User: The target is a NifU family protein from Actinomycetes: MSEHEAEINEVVGAMNELVARDGGKVSVLGYEEAAARLQLDYDTGRNAECETCLITPDTLRDFVKEGLRSRGVAVADVVVHPS

The starting nanobody, numbered sequentially like the target: EVQLQASGGGLVQPGGSLRLSCAASGITYPLDFMSWYRQAPGKQREVVATISILGTIHYQDSVEGRFTISRDMAKNTVYLQMNSLKPEDTAVYFCNAIDLKGGLQDYWGQGTQVTVSS

The predicted pose of the binder on its target:
């Protein structure tokens, strides 16, 4: 299992509960252990720019980063790919 | 059980100011994120501003420079200072909080109406 897989899945699961209200979905694209970088796909349920979304890609990035930090996982970056 | 109580809405003229408050009860520790959302009639609910437990703040582009989010950690309360209000800001404003320590849950308050009209 990759490092932090359980914590990542838990935080992404919580984000999916939040974004589901707009028909959105968050998926883990990968975790780069050497760079401590988490790559996420965020289907906003609208368009990739998500100008009127309930949770923006930038907000999602910060939510995930803080959620991981609160579980003892300090990632260098979270990259959110809108789709 | 955690409950959020939003207040401070009202009717103001364009260019006016309002301050919204949202107090969390039923929890004894600070919530990880507190946010303001708004929903205008016939529109989808949208995020306005978010503040984290570490003080990281994000604003929707249309309100940046006019709105200020803050929180009182001791009171478990989040505020939204709304300046230079425009008719486009008319909406029901909701507070949201996210608890990442407990059950990975979010909580919603009842809305407070903000109306900007001459």

Advisor: Every structure and outcome here is computed, and none comes from measurement.

User: What does the binder mutation pair p.Ser52Pro/p.Ile98His do as a first step?

Advisor: The variant is predicted to bind more weakly, so the start remains the running best. Neither design has a reliable placement on the target, which leaves no contacts to explain these CDR2 and CDR3 changes.

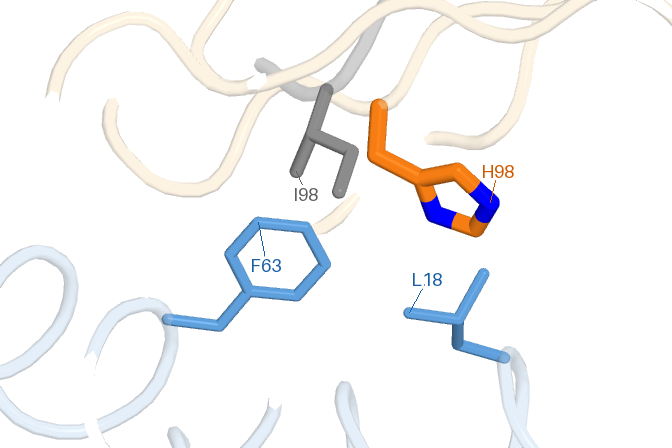
Binder p.Ile98His near target Leu18 and Phe63, with the old side chain gray, the new one orange and target residues blue. Here and below, any dashes link polar atoms that lie close in one sampled model; the text goes by what most predictions agree on, which may be fewer bonds.

User: And p.Ser52Ile/p.Leu100Glu?

Advisor: This pair, in the same two loops, is also predicted to bind more weakly and is dropped. The binder's position stays uncertain, so the cause is unclear.

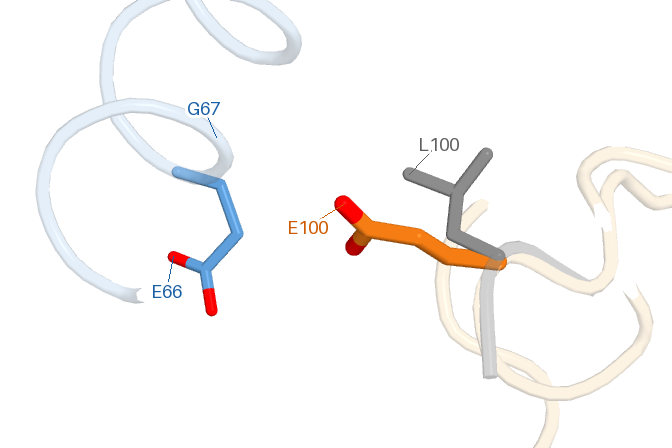
Binder p.Leu100Glu near target Glu66 and Gly67, with the old binder overlaid on the new pose.

User: How about p.Phe33Val/p.Ile98Phe?

Advisor: Again the nanobody is predicted to bind more weakly, and the start stands. CDR1 loses an aromatic ring while CDR3 gains one, but neither model is dependable enough to interpret.

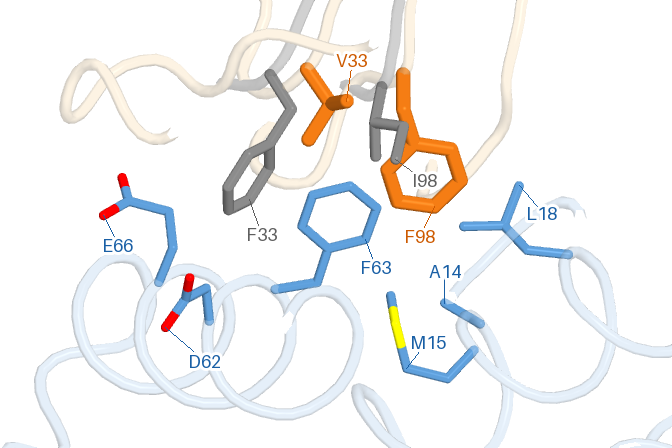
Binder p.Phe33Val/p.Ile98Phe with target Met15, Leu18, Phe63 and Glu66.

User: What comes of p.Asp106Glu?

Advisor: It is predicted to bind more tightly and becomes the running best. A defined pose emerges, in which Glu106 of CDR3 forms a salt bridge with target Arg21. The charge is unchanged, so the extra methylene probably helps the carboxylate reach its partner.

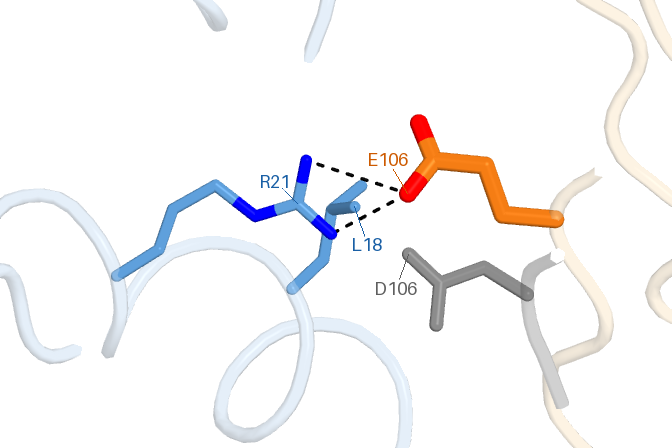
Binder p.Asp106Glu beside target Leu18 and Arg21.

User: From there, what does p.Phe33Gln/p.Leu100Arg do?

Advisor: The result is predicted to bind far more weakly and is discarded. Binder Phe33 lies against target Asp62, Phe63 and Glu66, while binder Leu100 meets target Gly67 and makes a backbone hydrogen bond to target Arg71. With two polar replacements the pose becomes uncertain, plausibly through lost hydrophobic packing.

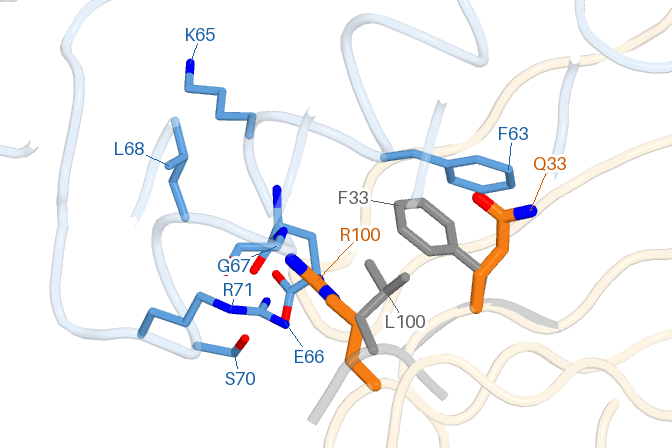
Binder p.Phe33Gln/p.Leu100Arg overlaid on the earlier pose, near target Phe63, Glu66, Gly67 and Arg71.

User: And p.Leu100Val/p.Glu106Phe?

Advisor: This too is predicted to bind far more weakly. Valine shortens the side chain facing target Gly67, and phenylalanine cannot form the salt bridge to target Arg21. No trustworthy pose remains, and either mutation could be responsible.

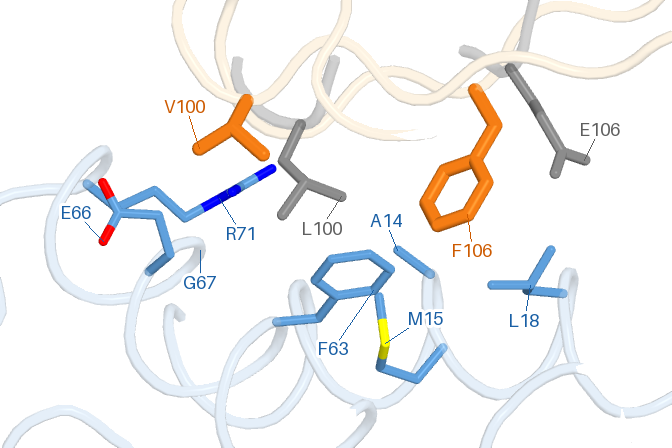
Binder p.Leu100Val/p.Glu106Phe with target Leu18, Phe63, Gly67 and Arg71.

User: What about p.Leu100Asp/p.Glu106Leu at the same positions?

Advisor: It is predicted to bind more weakly, so the running best holds. A charge replaces the hydrocarbon against target Gly67, and target Arg21 loses its acidic partner. The placement is again unreliable, so the contacts cannot explain why this setback is smaller.

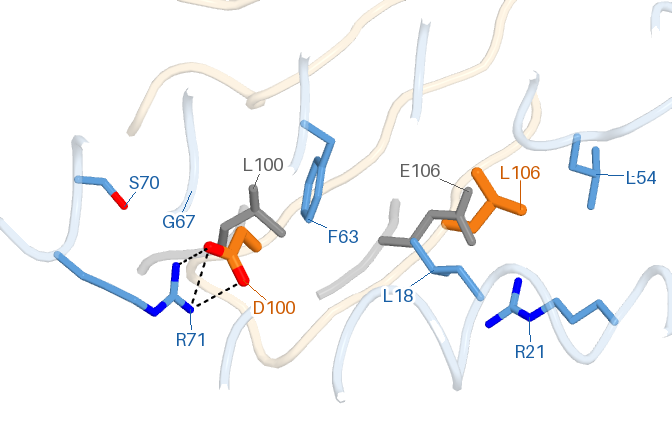
Binder p.Leu100Asp/p.Glu106Leu with target Leu18, Arg21, Gly67 and Arg71.

User: The next step is p.Tyr29Ser/p.Ser35Ile. How does it fare?

Advisor: This design is predicted to bind far more tightly, and both CDR1 mutations join the running best. Binder position 29 makes no lasting contact either way, but Ile35 packs against target Phe63, where serine has no steady partner. The pose shifts and engages the framework: binder Gln44 meets target Cys53, binder Arg45 forms a salt bridge with target Asp22, and binder Glu46 hydrogen-bonds to target Thr52. Covering the aromatic ring is a plausible cause, though neither mutation is tested alone.

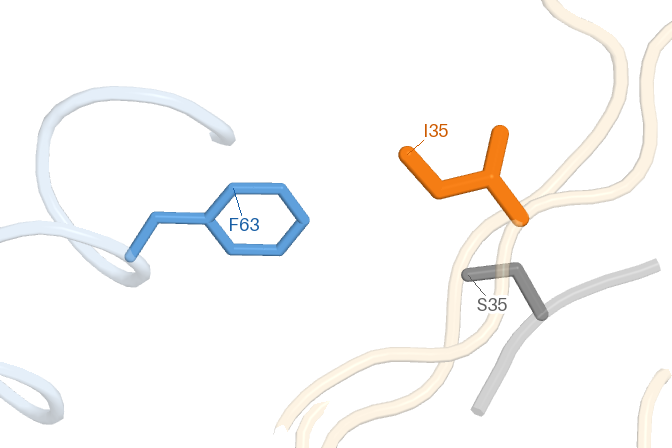
Binder p.Ser35Ile beside target Phe63.

User: What follows from p.Phe33Met/p.Leu104Val?

Advisor: The pair is predicted to bind more weakly and is left behind. Binder residue 33 keeps target Phe63 but trades target Glu66 for Leu54 and Ile55. In CDR3, residue 104 moves from target Ala14 and Glu17 to Glu17 and Leu18. The pose shifts, and new CDR2 contacts apparently fail to offset the binder's lost links from Ile35, Gln44 and Arg45 to target Phe63, Cys53 and Asp22.

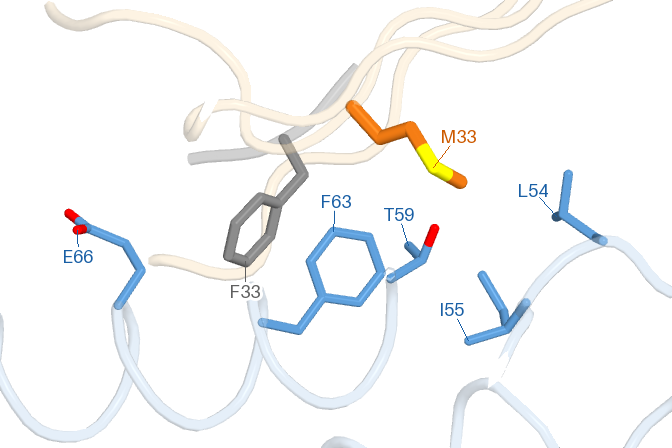
Binder p.Phe33Met with target Leu54, Ile55, Phe63 and Glu66.

User: And p.Leu54Asn/p.Gly103Tyr?

Advisor: Predicted binding is about the same, and the running best stays. In CDR2, Leu54 rests against target Glu66 and Arg69; asparagine keeps only the glutamate but adds a hydrogen bond to it, perhaps an even trade. Binder Gly103 grazes target Arg71, whereas tyrosine finds no stable contact, and binder Gly102 gains a backbone hydrogen bond to that arginine.

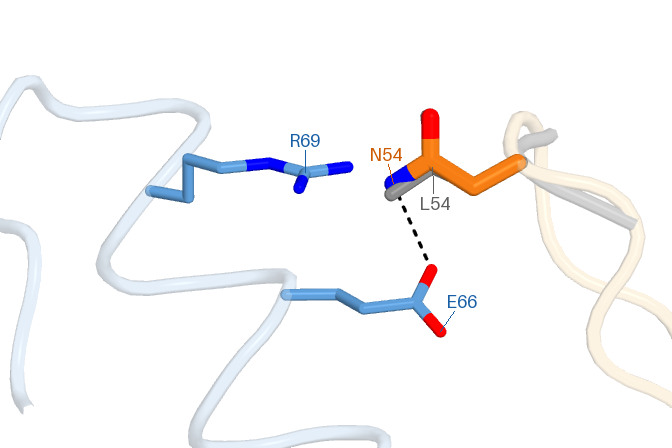
Binder p.Leu54Asn beside target Glu66 and Arg69.

User: What does p.Leu100Phe/p.Glu106Phe give?

Advisor: It gives a design predicted to bind more weakly, which is not kept. Binder Leu100 sits against target Met15; phenylalanine adds target Val11, Ala14, Gly67 and Arg71 and retains the backbone hydrogen bond. Binder Phe106 covers target Ala14, Glu17 and Leu18, but the salt bridge to target Arg21 is gone. Broader packing may not repay that loss.

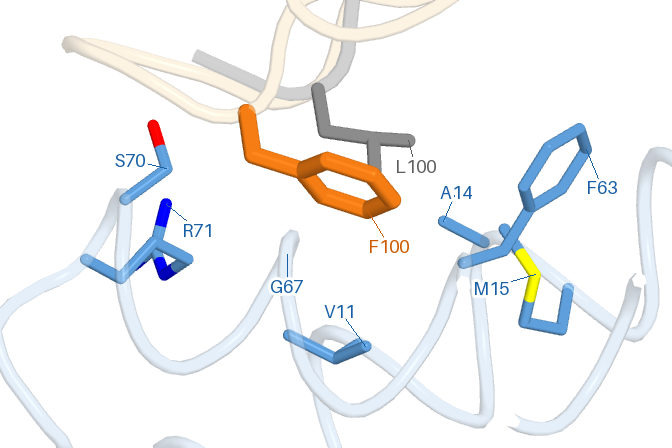
Binder p.Leu100Phe with target Val11, Ala14, Met15, Gly67 and Arg71.

User: And p.Ser52Asn/p.Leu100Phe?

Advisor: That combination is predicted to bind far more weakly. Binder Ser52 hydrogen-bonds to target Glu66, which asparagine only brushes. Binder Phe100 meets target Met15 and Phe63, but the binder's Ile35, Gln44 and Glu46 lose contacts, and its Asp32 nears the like-charged target Glu66. The larger side chains may fit poorly, though their effects cannot be separated.

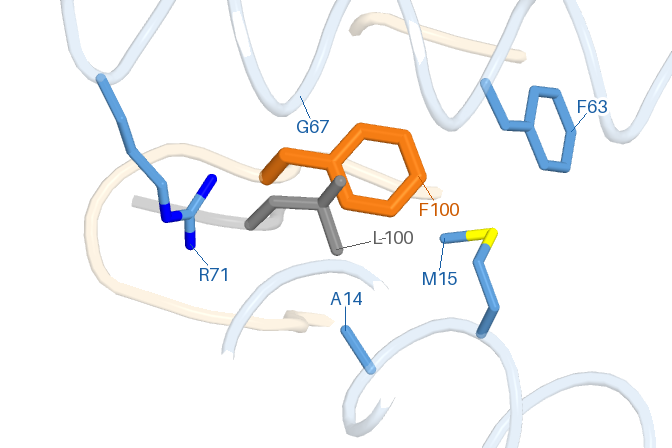
Binder p.Leu100Phe with target Met15, Phe63 and Arg71.

User: What about p.His58Tyr alone?

Advisor: The variant is predicted to bind far more weakly, so histidine stays. In CDR2, His58 lies against target Asp58 and Thr59 and hydrogen-bonds to target Asp62. Tyrosine meets target Thr56 instead, the pose moves, and framework links to target Cys53, Asp22 and Thr52 disappear. The longer ring probably cannot reproduce histidine's bonding geometry.

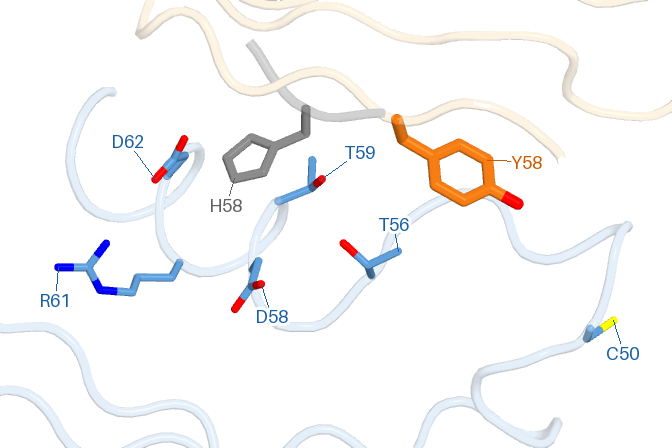
Binder p.His58Tyr with target Thr56, Asp58, Thr59 and Asp62.

User: How does p.Phe33Arg compare?

Advisor: With arginine the nanobody is predicted to bind far more weakly. Phenylalanine's packing against target Phe63 and Glu66 gives way to an uncertain pose. Despite the nearby glutamate, a flexible cation seems a poor substitute for the ring.

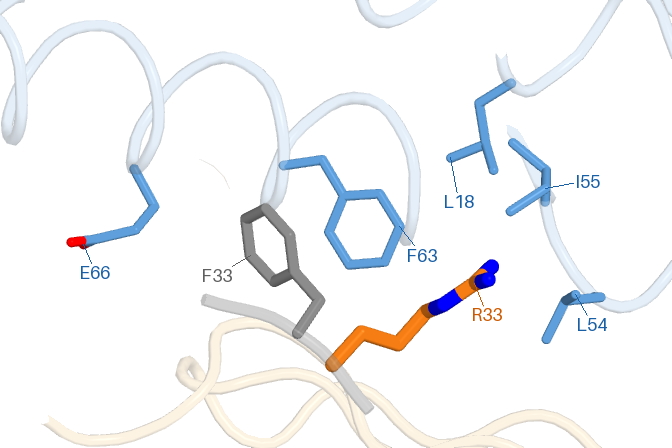
Binder p.Phe33Arg with target Leu54, Ile55, Phe63 and Glu66.

User: And the opposite charge, p.Phe33Glu?

Advisor: It is likewise predicted to bind far more weakly. Binder Glu33 still touches target Phe63 but loses target Glu66, which may repel it. Binder Ser52 gains a hydrogen bond to target Asp62, yet the binder's Ile35, Gln44 and Glu46 lose packing, and its Asp32 approaches target Glu66.

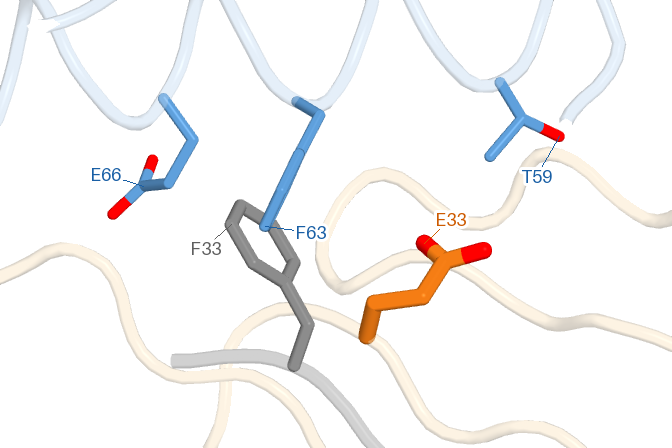
Binder p.Phe33Glu with target Thr59, Phe63 and Glu66.

User: What happens with p.Leu104Asn?

Advisor: Predicted binding is essentially unchanged, and leucine is retained. Binder Leu104 contacts target Ala14 and Glu17; asparagine keeps the alanine and hydrogen-bonds to target Arg71 and the backbone of target Glu10. Binder Ile35 and Leu100 also pick up target Leu18 and Gly67, respectively. Polar bonds can apparently stand in for some packing here.

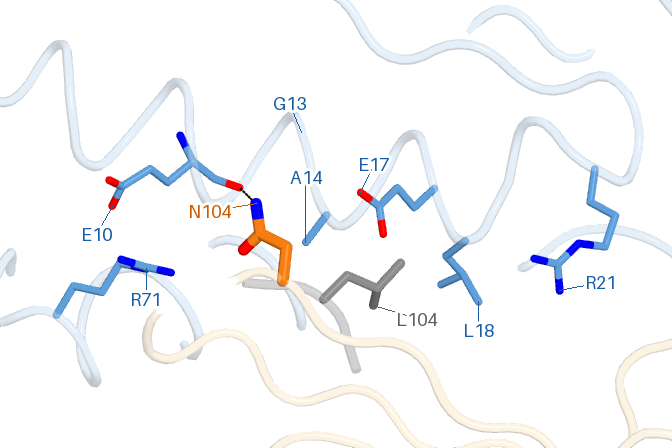
Binder p.Leu104Asn with target Glu10, Ala14, Glu17 and Arg71.

User: And p.Phe33Ile?

Advisor: This variant is predicted to bind more weakly, leaving phenylalanine in place. Isoleucine holds target Phe63 but not Glu66. Also lost are the binder's Arg45 salt bridge, its Val47 packing with target Ile55 and its Thr56 hydrogen bond to target Glu66. Hydrophobicity alone seems insufficient without the broad, flat ring.

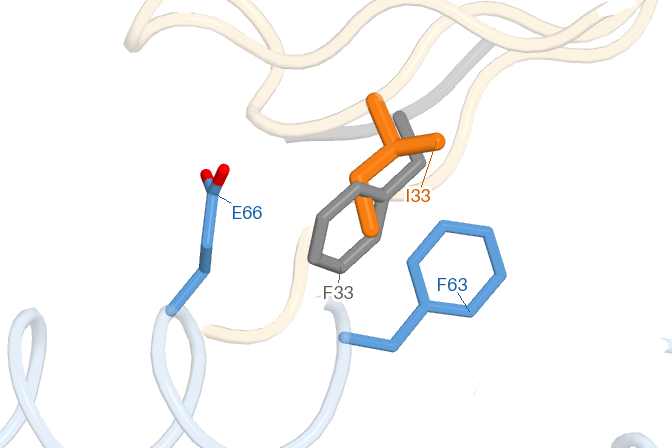
Binder p.Phe33Ile beside target Phe63 and Glu66.

User: What does the step p.Asp32Glu/p.Gly102Asp do?

Advisor: The design is predicted to bind more tightly and becomes the running best. In CDR1, Asp32 has no steady partner, whereas the longer Glu32 hydrogen-bonds to target Ser70. Binder residue 102 only skims target Arg71 before and after, and binder Leu100 gains target Gly67. Added reach may explain the gain, but the two mutations are not tested separately.

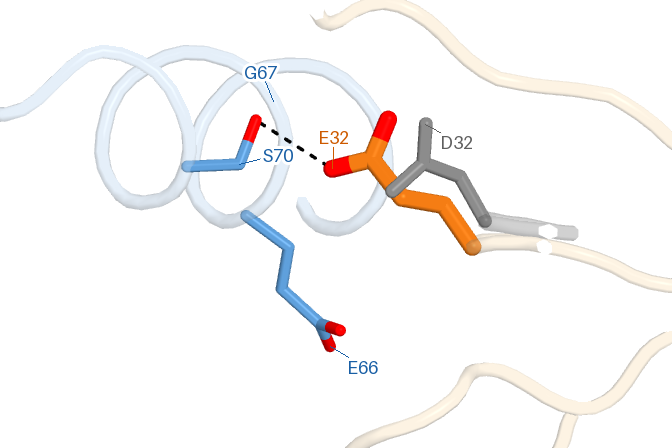
Binder p.Asp32Glu with target Glu66, Gly67 and Ser70.

User: And p.Leu100Asp/p.Leu104Ile?

Advisor: This pair is predicted to bind far more weakly and is rejected. Binder Asp100 gives up leucine's packing against target Met15 and Gly67 and the backbone hydrogen bond, hardly reaching target Ala14 and Arg71. Binder Ile104 keeps target Glu17 but loses Ala14 and Leu18, and the binder's Phe33 and Ile35 shed contacts too. A carboxylate probably suits this nonpolar patch poorly, though isoleucine may contribute.

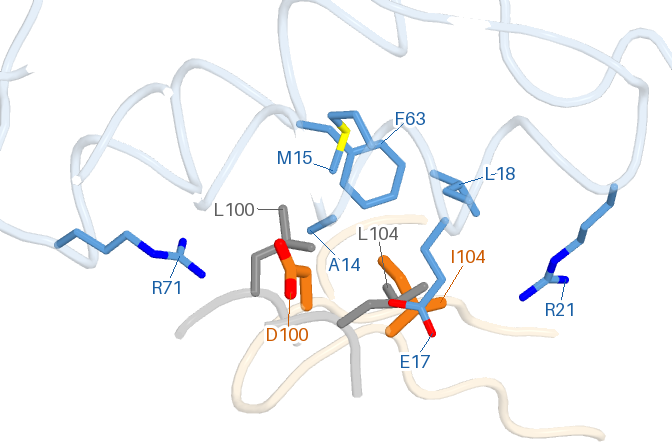
Binder p.Leu100Asp/p.Leu104Ile with target Ala14, Met15, Glu17, Leu18 and Arg71.

User: Which design is best overall?

Advisor: The one carrying p.Tyr29Ser/p.Asp32Glu/p.Ser35Ile/p.Gly102Asp/p.Asp106Glu, which has a confidently modelled interface and is predicted to bind far more tightly than the start.

Its sequence is: EVQLQASGGGLVQPGGSLRLSCAASGITSPLEFMIWYRQAPGKQREVVATISILGTIHYQDSVEGRFTISRDMAKNTVYLQMNSLKPEDTAVYFCNAIDLKDGLQEYWGQGTQVTVSS

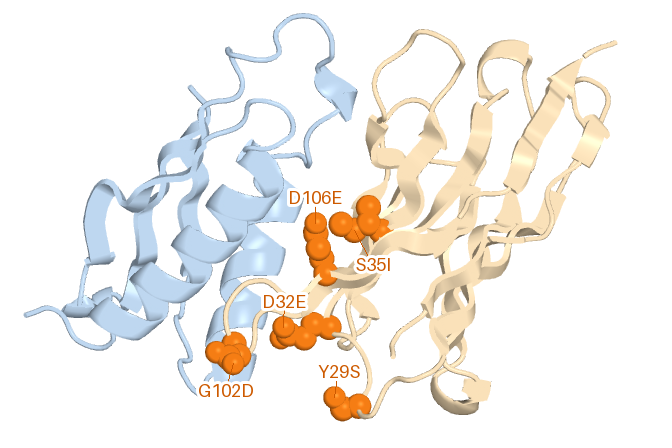
The whole final complex, with the target pale blue, the binder pale orange and side chains that differ from the start as orange spheres.

User: What does this target want from a binder?

Advisor: The predictions favor a hydrophobic center. The binder's aromatic Phe33 and aliphatic Ile35 cover target Phe63 together with binder Thr50, while binder Ile98 and Leu100 meet target Leu18, Met15 and Gly67.

Around that center, they favor polar side chains of suitable reach: binder Glu106 for target Arg21, binder Glu32 for target Ser70, binder His58 for target Asp62, and the binder's small Ser52 and Thr56 for target Glu66. The framework takes part too, with Arg45 pairing with target Asp22, and Gln44, Glu46 and Val47 holding the target's Thr52 to Ile55 stretch. Binder positions 54, 103 and 104 appear more tolerant.

The predictions argue against replacing binder Phe33, especially with a charge, and against tyrosine at binder position 58. Every variant that gives up the binder's Ser52, Leu100 or Glu106 is also predicted to bind more weakly, although that evidence comes only from paired mutations. Extra local contacts are not favored when they cost the Ile35 packing, a salt bridge or the framework's hold on the target.